# Editing a nanobody against a DUF3781 domain-containing protein

The starting design was a 119-residue nanobody modelled against strands and loops of a DUF3781 domain-containing protein. All structures and binding outcomes described here were computed, not measured.

Target sequence: MGVETAASEELIAGLSKLHTTKLGAERIRRNLSLESEDDVVGWCREQITNPDVKISRKGKNFYVYLDGCEITIHARSCSIITAHVVFKRE

Starting nanobody: EVQLVESGGGLVQPGRSLTLSCAASGFTASRSQMGWYRQAPGKQRELVAAIFNKITYYADSVKGRFTISRDNAKNSIYLQMNSLRPEDTALYYCARQLGGVDSDDYAYWGQGTQVTVSS

Predicted complex (target, then binder):
């Protein structure tokens, strides 16, 4: 029961290019309360490859949902823009 | 293989306290959003409290009375419920939230533990 099978395949095909900026990594660590030494890109890759993940494409971005977290990835470059915790739908 | 086992419910008088426990297996609770939901008869299930890493959320109806916490060594979460009221009476579920904000098909649930607050 996947959300977006085509989007999942597209993002997975580009996983070797997954990256973020120094400031992006710092923002994600802060937003998710990760430790300063944690590998942000590795953490995100783990989410994307988890069989329970839901991936959708909207416009220029992939939106990755797992464990109540949302990761936003620029589709063309595979740059991780941000990630944050979502407790309740607004 | 994901399992969530709640315990700690019971019958208590208004004003008293209870601590609920949820033992998780099949995944790492400390890297997941975990939460407590409750459902009273005839009502929709509602989110009571949630935790992700060090970040917590509480429903307005329980703020200041309930505290969610996690013990990473035991792969468990807890709900400390103080100053209990009759309206807290419900079946309390532990949950691992998989998707966004919907309470739909993308969460794992325990079987629940009953909390009854009554004179």
């Amino acid at each position: 029961m996947g959300v977006e099978t085509a989007a999942s395949e597209e993002l997975i095909a580009g996983l070797s290019k997954l990256h973020t900026t120094k400031l992006g990594a710092e923002r994600i660590r802060r937003n998710l309360s990760l430790e300063s030494e944690d590998d942000v890109v590795g953490w995100c890759r783990e989410q994307i490859t988890n069989p329970d993940v839901k991936i959708s494409r909207k416009g220029k971005n992939f939106y990755v949902y797992l464990d109540g977290c949302e990761i936003t990835i620029h589709a063309r470059s595979c740059s991780i823009i941000t990630a944050h915790v979502v407790f309740k739908r607004e | 293989e994901v399992q969530l086992v709640e315990s700690g419910g019971g019958l208590v008088q208004p004003g008293r306290s209870l601590t609920l426990s949820c033992a998780a297996s099949g995944f790492t609770a400390s890297r997941s959003q975990m939460g407590w939901y409750r459902q009273a008869p005839g009502k929709q299930r509602e989110l009571v409290a949630a935790i992700f890493n060090k970040i917590t959320y509480y429903a307005d109806s329980v703020k200041g009375r309930f505290t969610i916490s996690r013990d990473n060594a035991k792969n468990s979460i807890y709900l400390q419920m103080n100053s209990l009221r009759p309206e807290d009476t419900a079946l309390y579920y532990c949950a691992r939230q998989l998707g966004g904000v919907d309470s739909d098909d993308y969460a794992y649930w325990g079987q629940g533990t009953q909390v009854t607050v009554s004179s």

Numbering runs sequentially along each chain, not by an antibody scheme. The binder's CDR2 loop lay against target Leu32, Ser33, Val85 and Phe87, while CDR1 and CDR3 hydrogen-bonded to target Asp67 and Gly68. Each candidate was made by editing the template, meaning the best binder so far.

## Candidate 1

Leu98 to Phe replaced a residue whose backbone bonded to target Asp67, and Tyr108 to Phe one that grazed target Asp52. Predicted affinity was about unchanged, and the template was kept. Neither phenylalanine held a steady contact, though a new salt bridge between binder Asp104 and target Arg89 may have compensated.

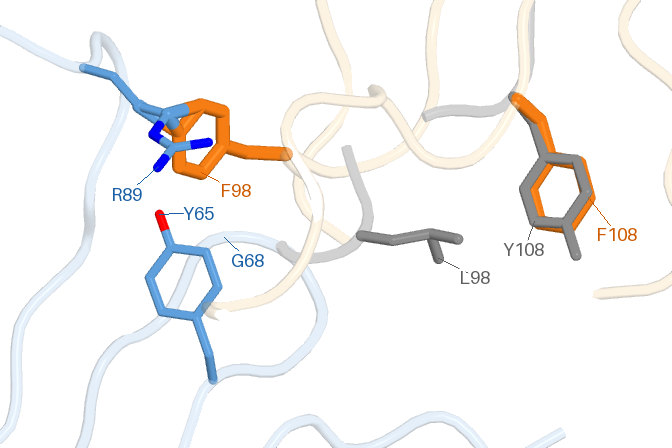
Leu98 to Phe and Tyr108 to Phe near target Tyr65, Gly68 and Arg89, with the old binder overlaid on the new pose (old side chains gray, new orange, target blue). Throughout, dashed lines are the polar contacts of just the one model drawn; only those that persist from model to model count as bonds in the text.

## Candidate 2

Ile55 to Trp was paired with Tyr57 to Leu. Both old residues rested on target Phe87; the isoleucine also touched target Leu32 and Ser33, and the tyrosine hydrogen-bonded to target Lys88. Computed binding went down. No reliable pose emerged, leaving the cause unresolved.

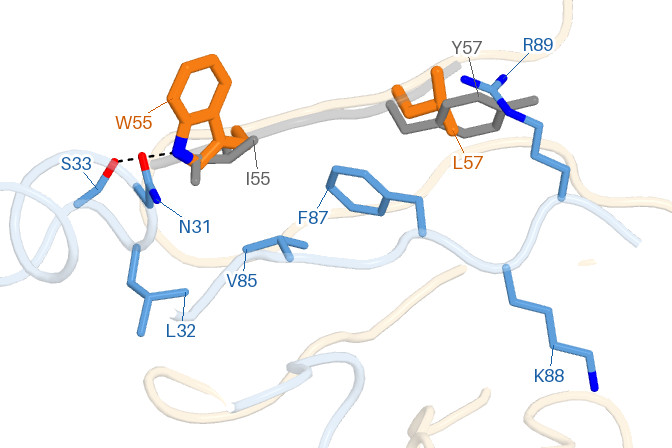
Ile55 to Trp and Tyr57 to Leu beside target Leu32, Ser33, Phe87 and Lys88.

## Candidate 3

Gly100 to Val added a side chain where CDR3 had only brushed target Tyr65. Predicted affinity increased, and this became the template. The valine packed against target Val86, Lys88 and Arg89, probably covering surface that glycine could not. Binder Leu47 also reached target Phe87, and binder Leu98 gained a backbone bond to target Gly68.

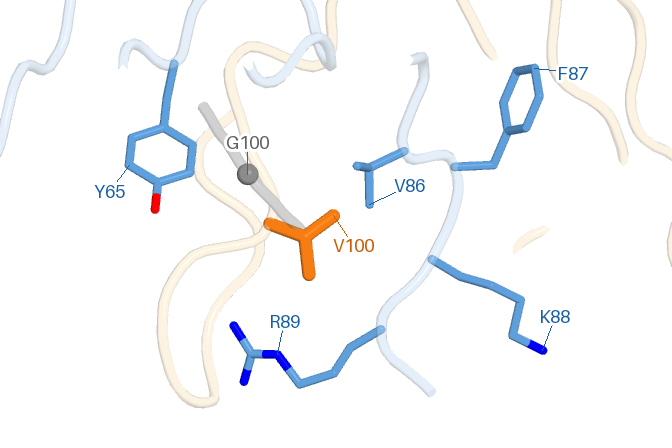
Gly100 to Val among target Tyr65, Val86, Lys88 and Arg89.

## Candidate 4

Asn53 to Met altered a residue hydrogen-bonded to the backbone of target Leu32 and Ser33, while Tyr106 to Asn altered one that now skimmed target Asp52. Computed binding went down sharply. The binder could not be placed with confidence. Methionine's inability to replace those bonds may have mattered, although the edits were not separated.

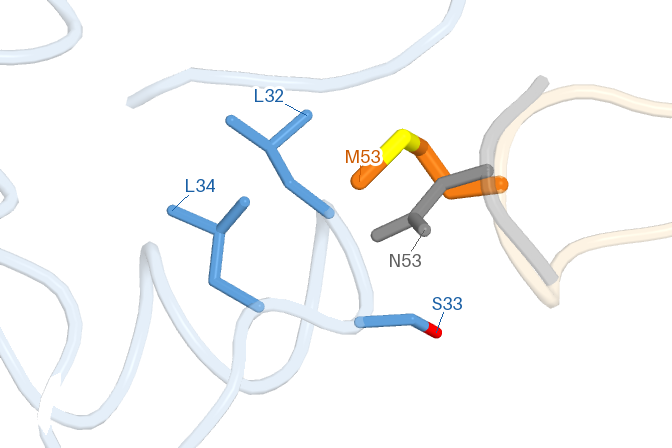
Asn53 to Met beside target Leu32, Ser33 and Leu34.

## Candidate 5

Asn53 to Val, made alone, changed the same partner of target Leu32 and Ser33. Predicted affinity decreased. Valine made only glancing contact with that stretch, and binder Gln33 and Gln97 lost hydrogen bonds to target Gly68. The exposed target backbone appeared to favor a polar amide over a hydrophobic group.

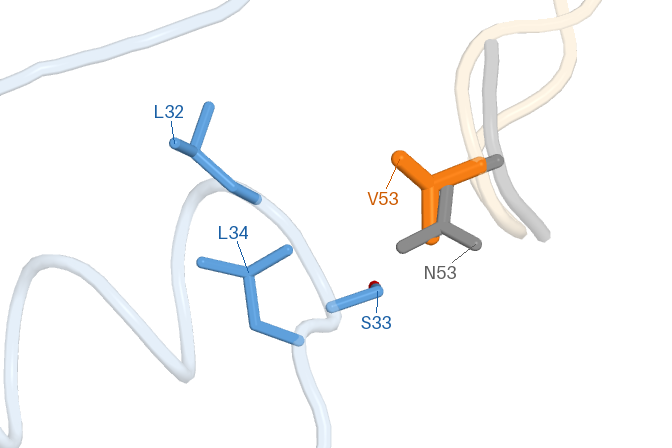
Asn53 to Val beside target Leu32, Ser33 and Leu34.

## Candidate 6

Gln97 to Ile came with Ser103 to Asp. The glutamine had shared a backbone hydrogen bond with target Gly68, and the serine had lightly touched target Arg89. The result was a decrease in predicted affinity. Both contacts survived, while binder Leu47 left target Phe87; nothing at the edited sites clearly explained the decline.

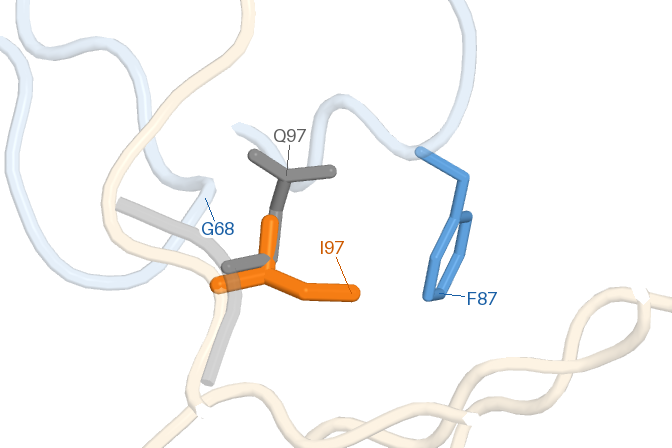
Gln97 to Ile near target Gly68 and Phe87.

## Candidate 7

Gln97 to Lys put a positive charge on the residue backbone-bonded to target Gly68. Computed binding held roughly level, so the template stayed. The lysine lost that bond and only grazed the target, while binder Phe52 gained contact with target Phe87. The bond seemed dispensable, or its loss was offset.

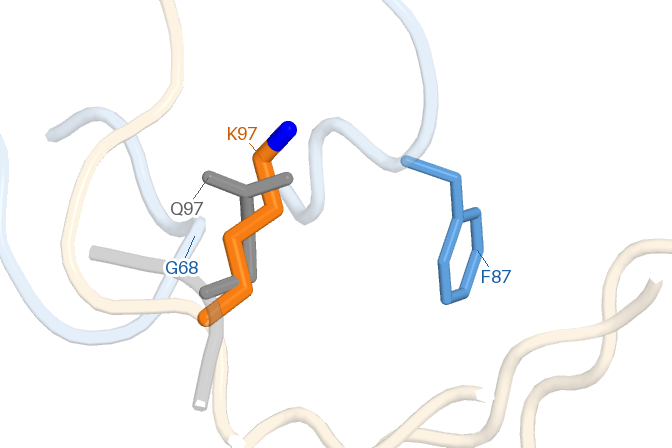
Gln97 to Lys near target Gly68 and Phe87.

## Candidate 8

Phe52 to Leu was combined with Asp102 to Ser. The ring had nestled against target Leu32, Cys69 and Val85, and the aspartate's backbone had bonded to target Arg89. Predicted affinity decreased greatly. No dependable pose was found. Leucine may have underfilled the hydrophobic patch, but the second edit could also have contributed.

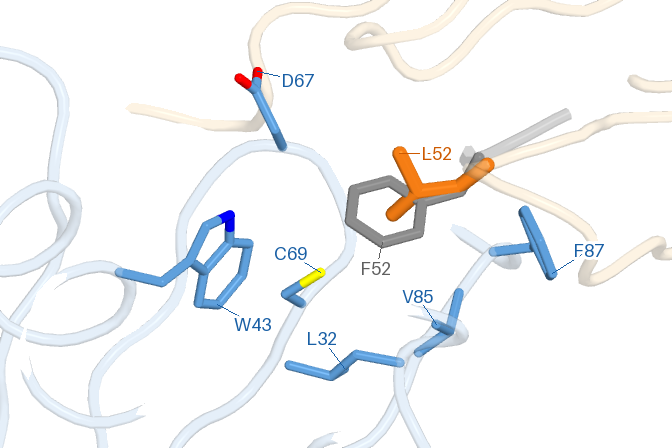
Phe52 to Leu among target Leu32, Trp43, Cys69 and Val85.

## Candidate 9

Ser32 to Asn changed a residue at the edge of target Asp67, and Leu98 to Pro one whose backbone paired with target Asp67 and Gly68. Computed binding went far down, and the placement became uncertain. Proline lacks a backbone NH and restricts the chain, so it plausibly broke the pairing, though its effect was not isolated.

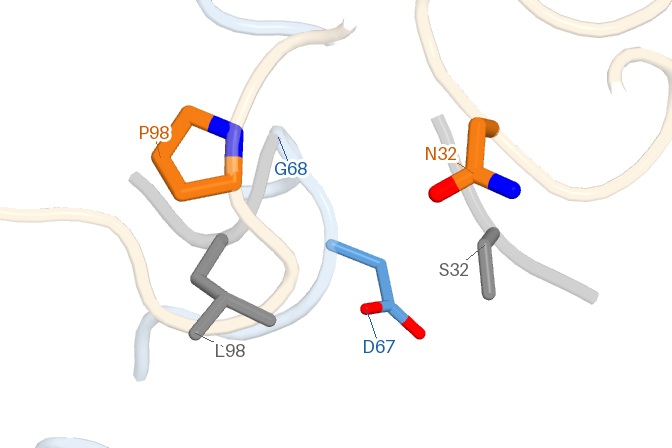
Leu98 to Pro and Ser32 to Asn beside target Asp67 and Gly68.

## Candidate 10

Phe52 to Ile replaced the ring contacting target Leu32, Cys69 and Val85, while Val101 to Trp enlarged a residue whose backbone bonded to target Arg89. A large decrease in predicted affinity followed. Without a trustworthy pose, both the missing ring and the added CDR3 bulk remained possible causes.

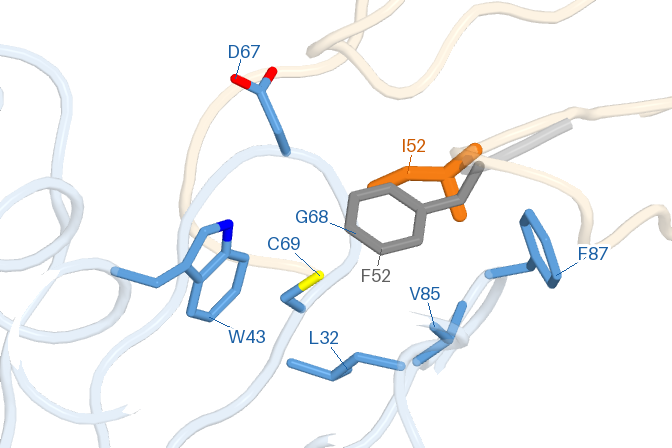
Phe52 to Ile among target Leu32, Cys69, Val85 and Phe87.

## Candidate 11

Phe52 to Tyr added a hydroxyl to the ring on target Leu32, Cys69 and Val85, and Gly99 to Tyr enlarged a residue that scarcely met target Gly68. Computed binding went up, and both edits entered the template. Tyr52 kept the old packing. Tyr99 lay against target Asp52, Val53, Lys54 and Tyr65 and hydrogen-bonded to the aspartate's backbone. Binder framework residues Tyr37 and Leu47 gained bonds to the backbone of target Lys88 and Arg89, respectively. The broader interface probably helped, but neither edit could be credited alone.

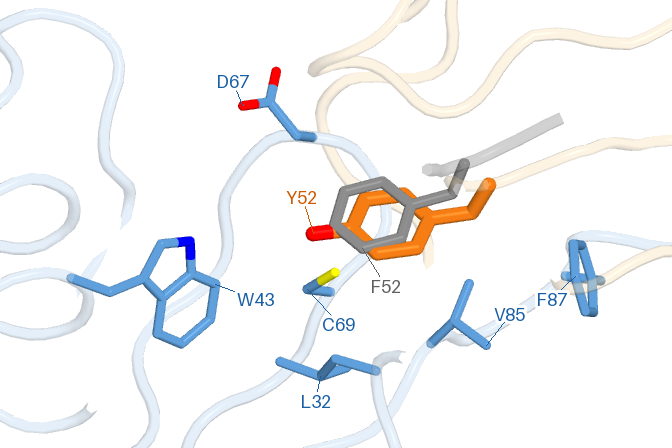
Phe52 to Tyr among target Leu32, Trp43, Cys69 and Val85.

## Candidate 12

Gln33 to Met was paired with Tyr52 to Val. The glutamine had hydrogen-bonded to the backbone of target Gly68 and Val86, and the tyrosine had covered target Leu32, Cys69 and Val85. Predicted affinity decreased. Methionine made neither bond, though its backbone bonded to target Asp67, and valine reached only target Val85 and Phe87. Both new framework bonds also disappeared. Losing the amide, the ring or both was the likely cost.

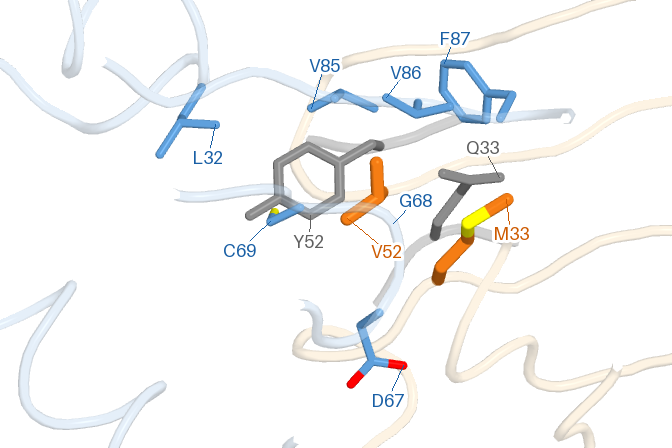
Gln33 to Met and Tyr52 to Val near target Gly68, Cys69, Val85 and Val86.

## Candidate 13

Gln33 to Asn shortened the amide bridging target Gly68 and Val86, and Tyr57 to Asn removed a ring lying on target Phe87 and Arg89. Together they sent computed binding down. Asn33 kept its bond to target Val86 but not Gly68, and Asn57 retained only target Phe87. Shorter reach at either position may have been responsible.

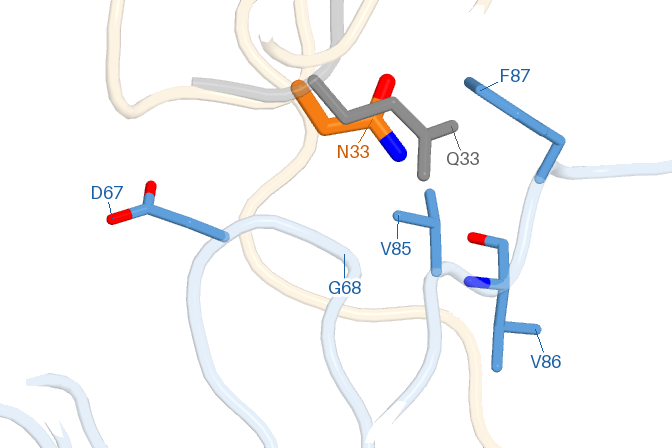
Gln33 to Asn near target Gly68, Val86 and Phe87.

## Candidate 14

Ile55 to Thr introduced a smaller, polar residue where isoleucine had touched target Leu32, Ser33 and Phe87. This edit decreased predicted affinity. Threonine kept only the contact with target Phe87, suggesting that spanning this patch took a longer hydrophobic side chain.

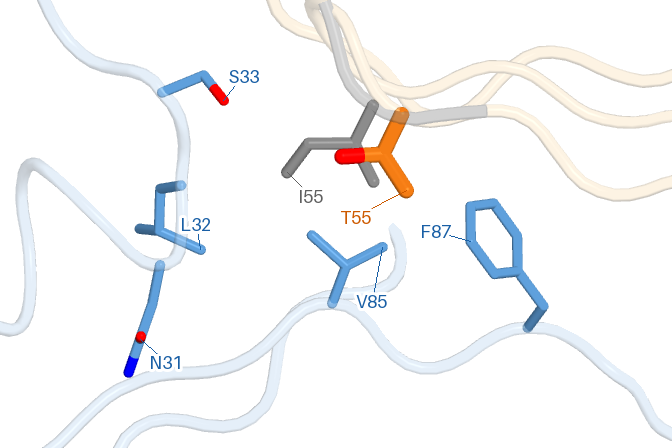
Ile55 to Thr beside target Leu32, Ser33 and Phe87.

## Candidate 15

Arg31 to His changed a CDR1 residue that formed a salt bridge with target Glu46. Computed binding went down. Histidine lost the bridge and merely brushed target Asp67, although one substitution could not establish that the bridge itself was needed.

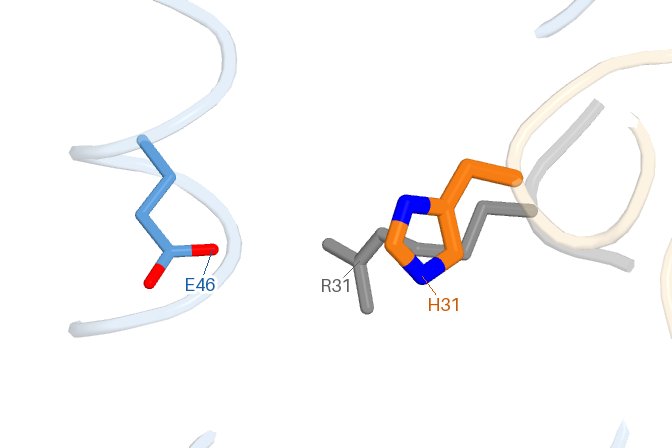
Arg31 to His with target Glu46.

## Candidate 16

Arg31 to Lys, at the salt bridge to target Glu46, was combined with Gln97 to Thr, at the backbone bond to target Gly68. Predicted affinity increased, making this the template. Both interactions were lost: the new residues only grazed target Asp67 and, for threonine, Gly68. The contacts therefore did not explain the gain, and neither edit was tested alone.

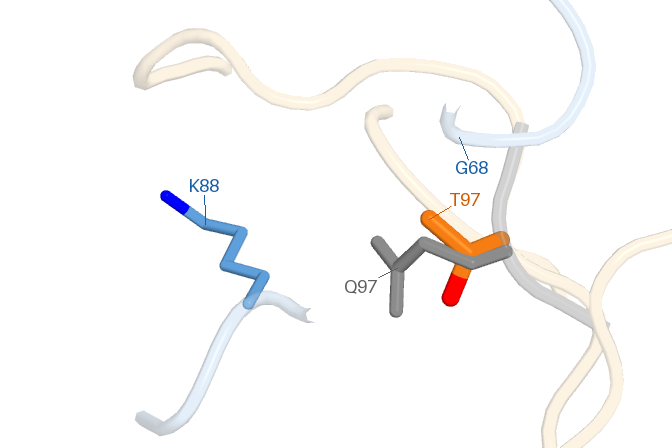
Gln97 to Thr near target Gly68 and Lys88.

## The resulting design and the target's preferences

Candidate 16 was the best overall, with predicted affinity far above that of the start. It carried Arg31 to Lys, Phe52 to Tyr, Gln97 to Thr, Gly99 to Tyr and Gly100 to Val.

Final nanobody: EVQLVESGGGLVQPGRSLTLSCAASGFTASKSQMGWYRQAPGKQRELVAAIYNKITYYADSVKGRFTISRDNAKNSIYLQMNSLRPEDTALYYCARTLYVVDSDDYAYWGQGTQVTVSS

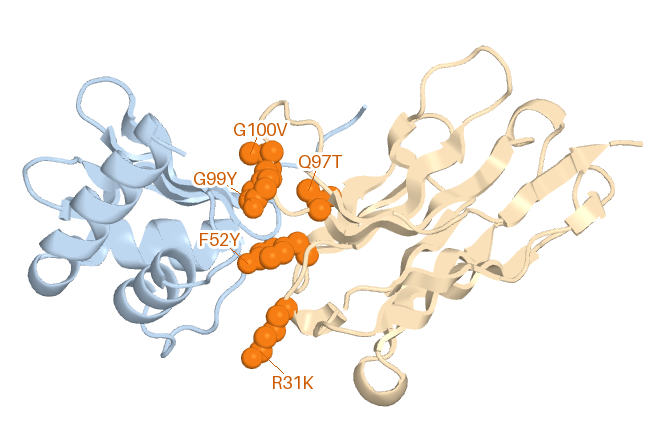
The final complex, with the target pale blue, the binder pale orange and side chains that differ from the start as orange spheres.

The predictions favored hydrophobic cover over target Leu32, Cys69, Val85 and Phe87, supplied by an aromatic ring at binder position 52 together with Ile55 and Tyr57. They also favored hydrogen bonds to exposed target backbone, made by the amides of binder Gln33 and Asn53 and the backbone of Leu98. In CDR3, valine at position 100 improved on glycine, and tyrosine at 99 was part of another gain. Binder Arg96 paired with target Asp67 in both the starting and final designs but was never edited, whereas the salt bridge from position 31 was dispensable.

The clearest edits to avoid, each lowering predicted affinity alone, were valine at binder position 53, threonine at 55 and histidine at 31. Paired edits also argued, less directly, against aliphatic residues at 52, proline at 98, and replacing Gln33 or Tyr57.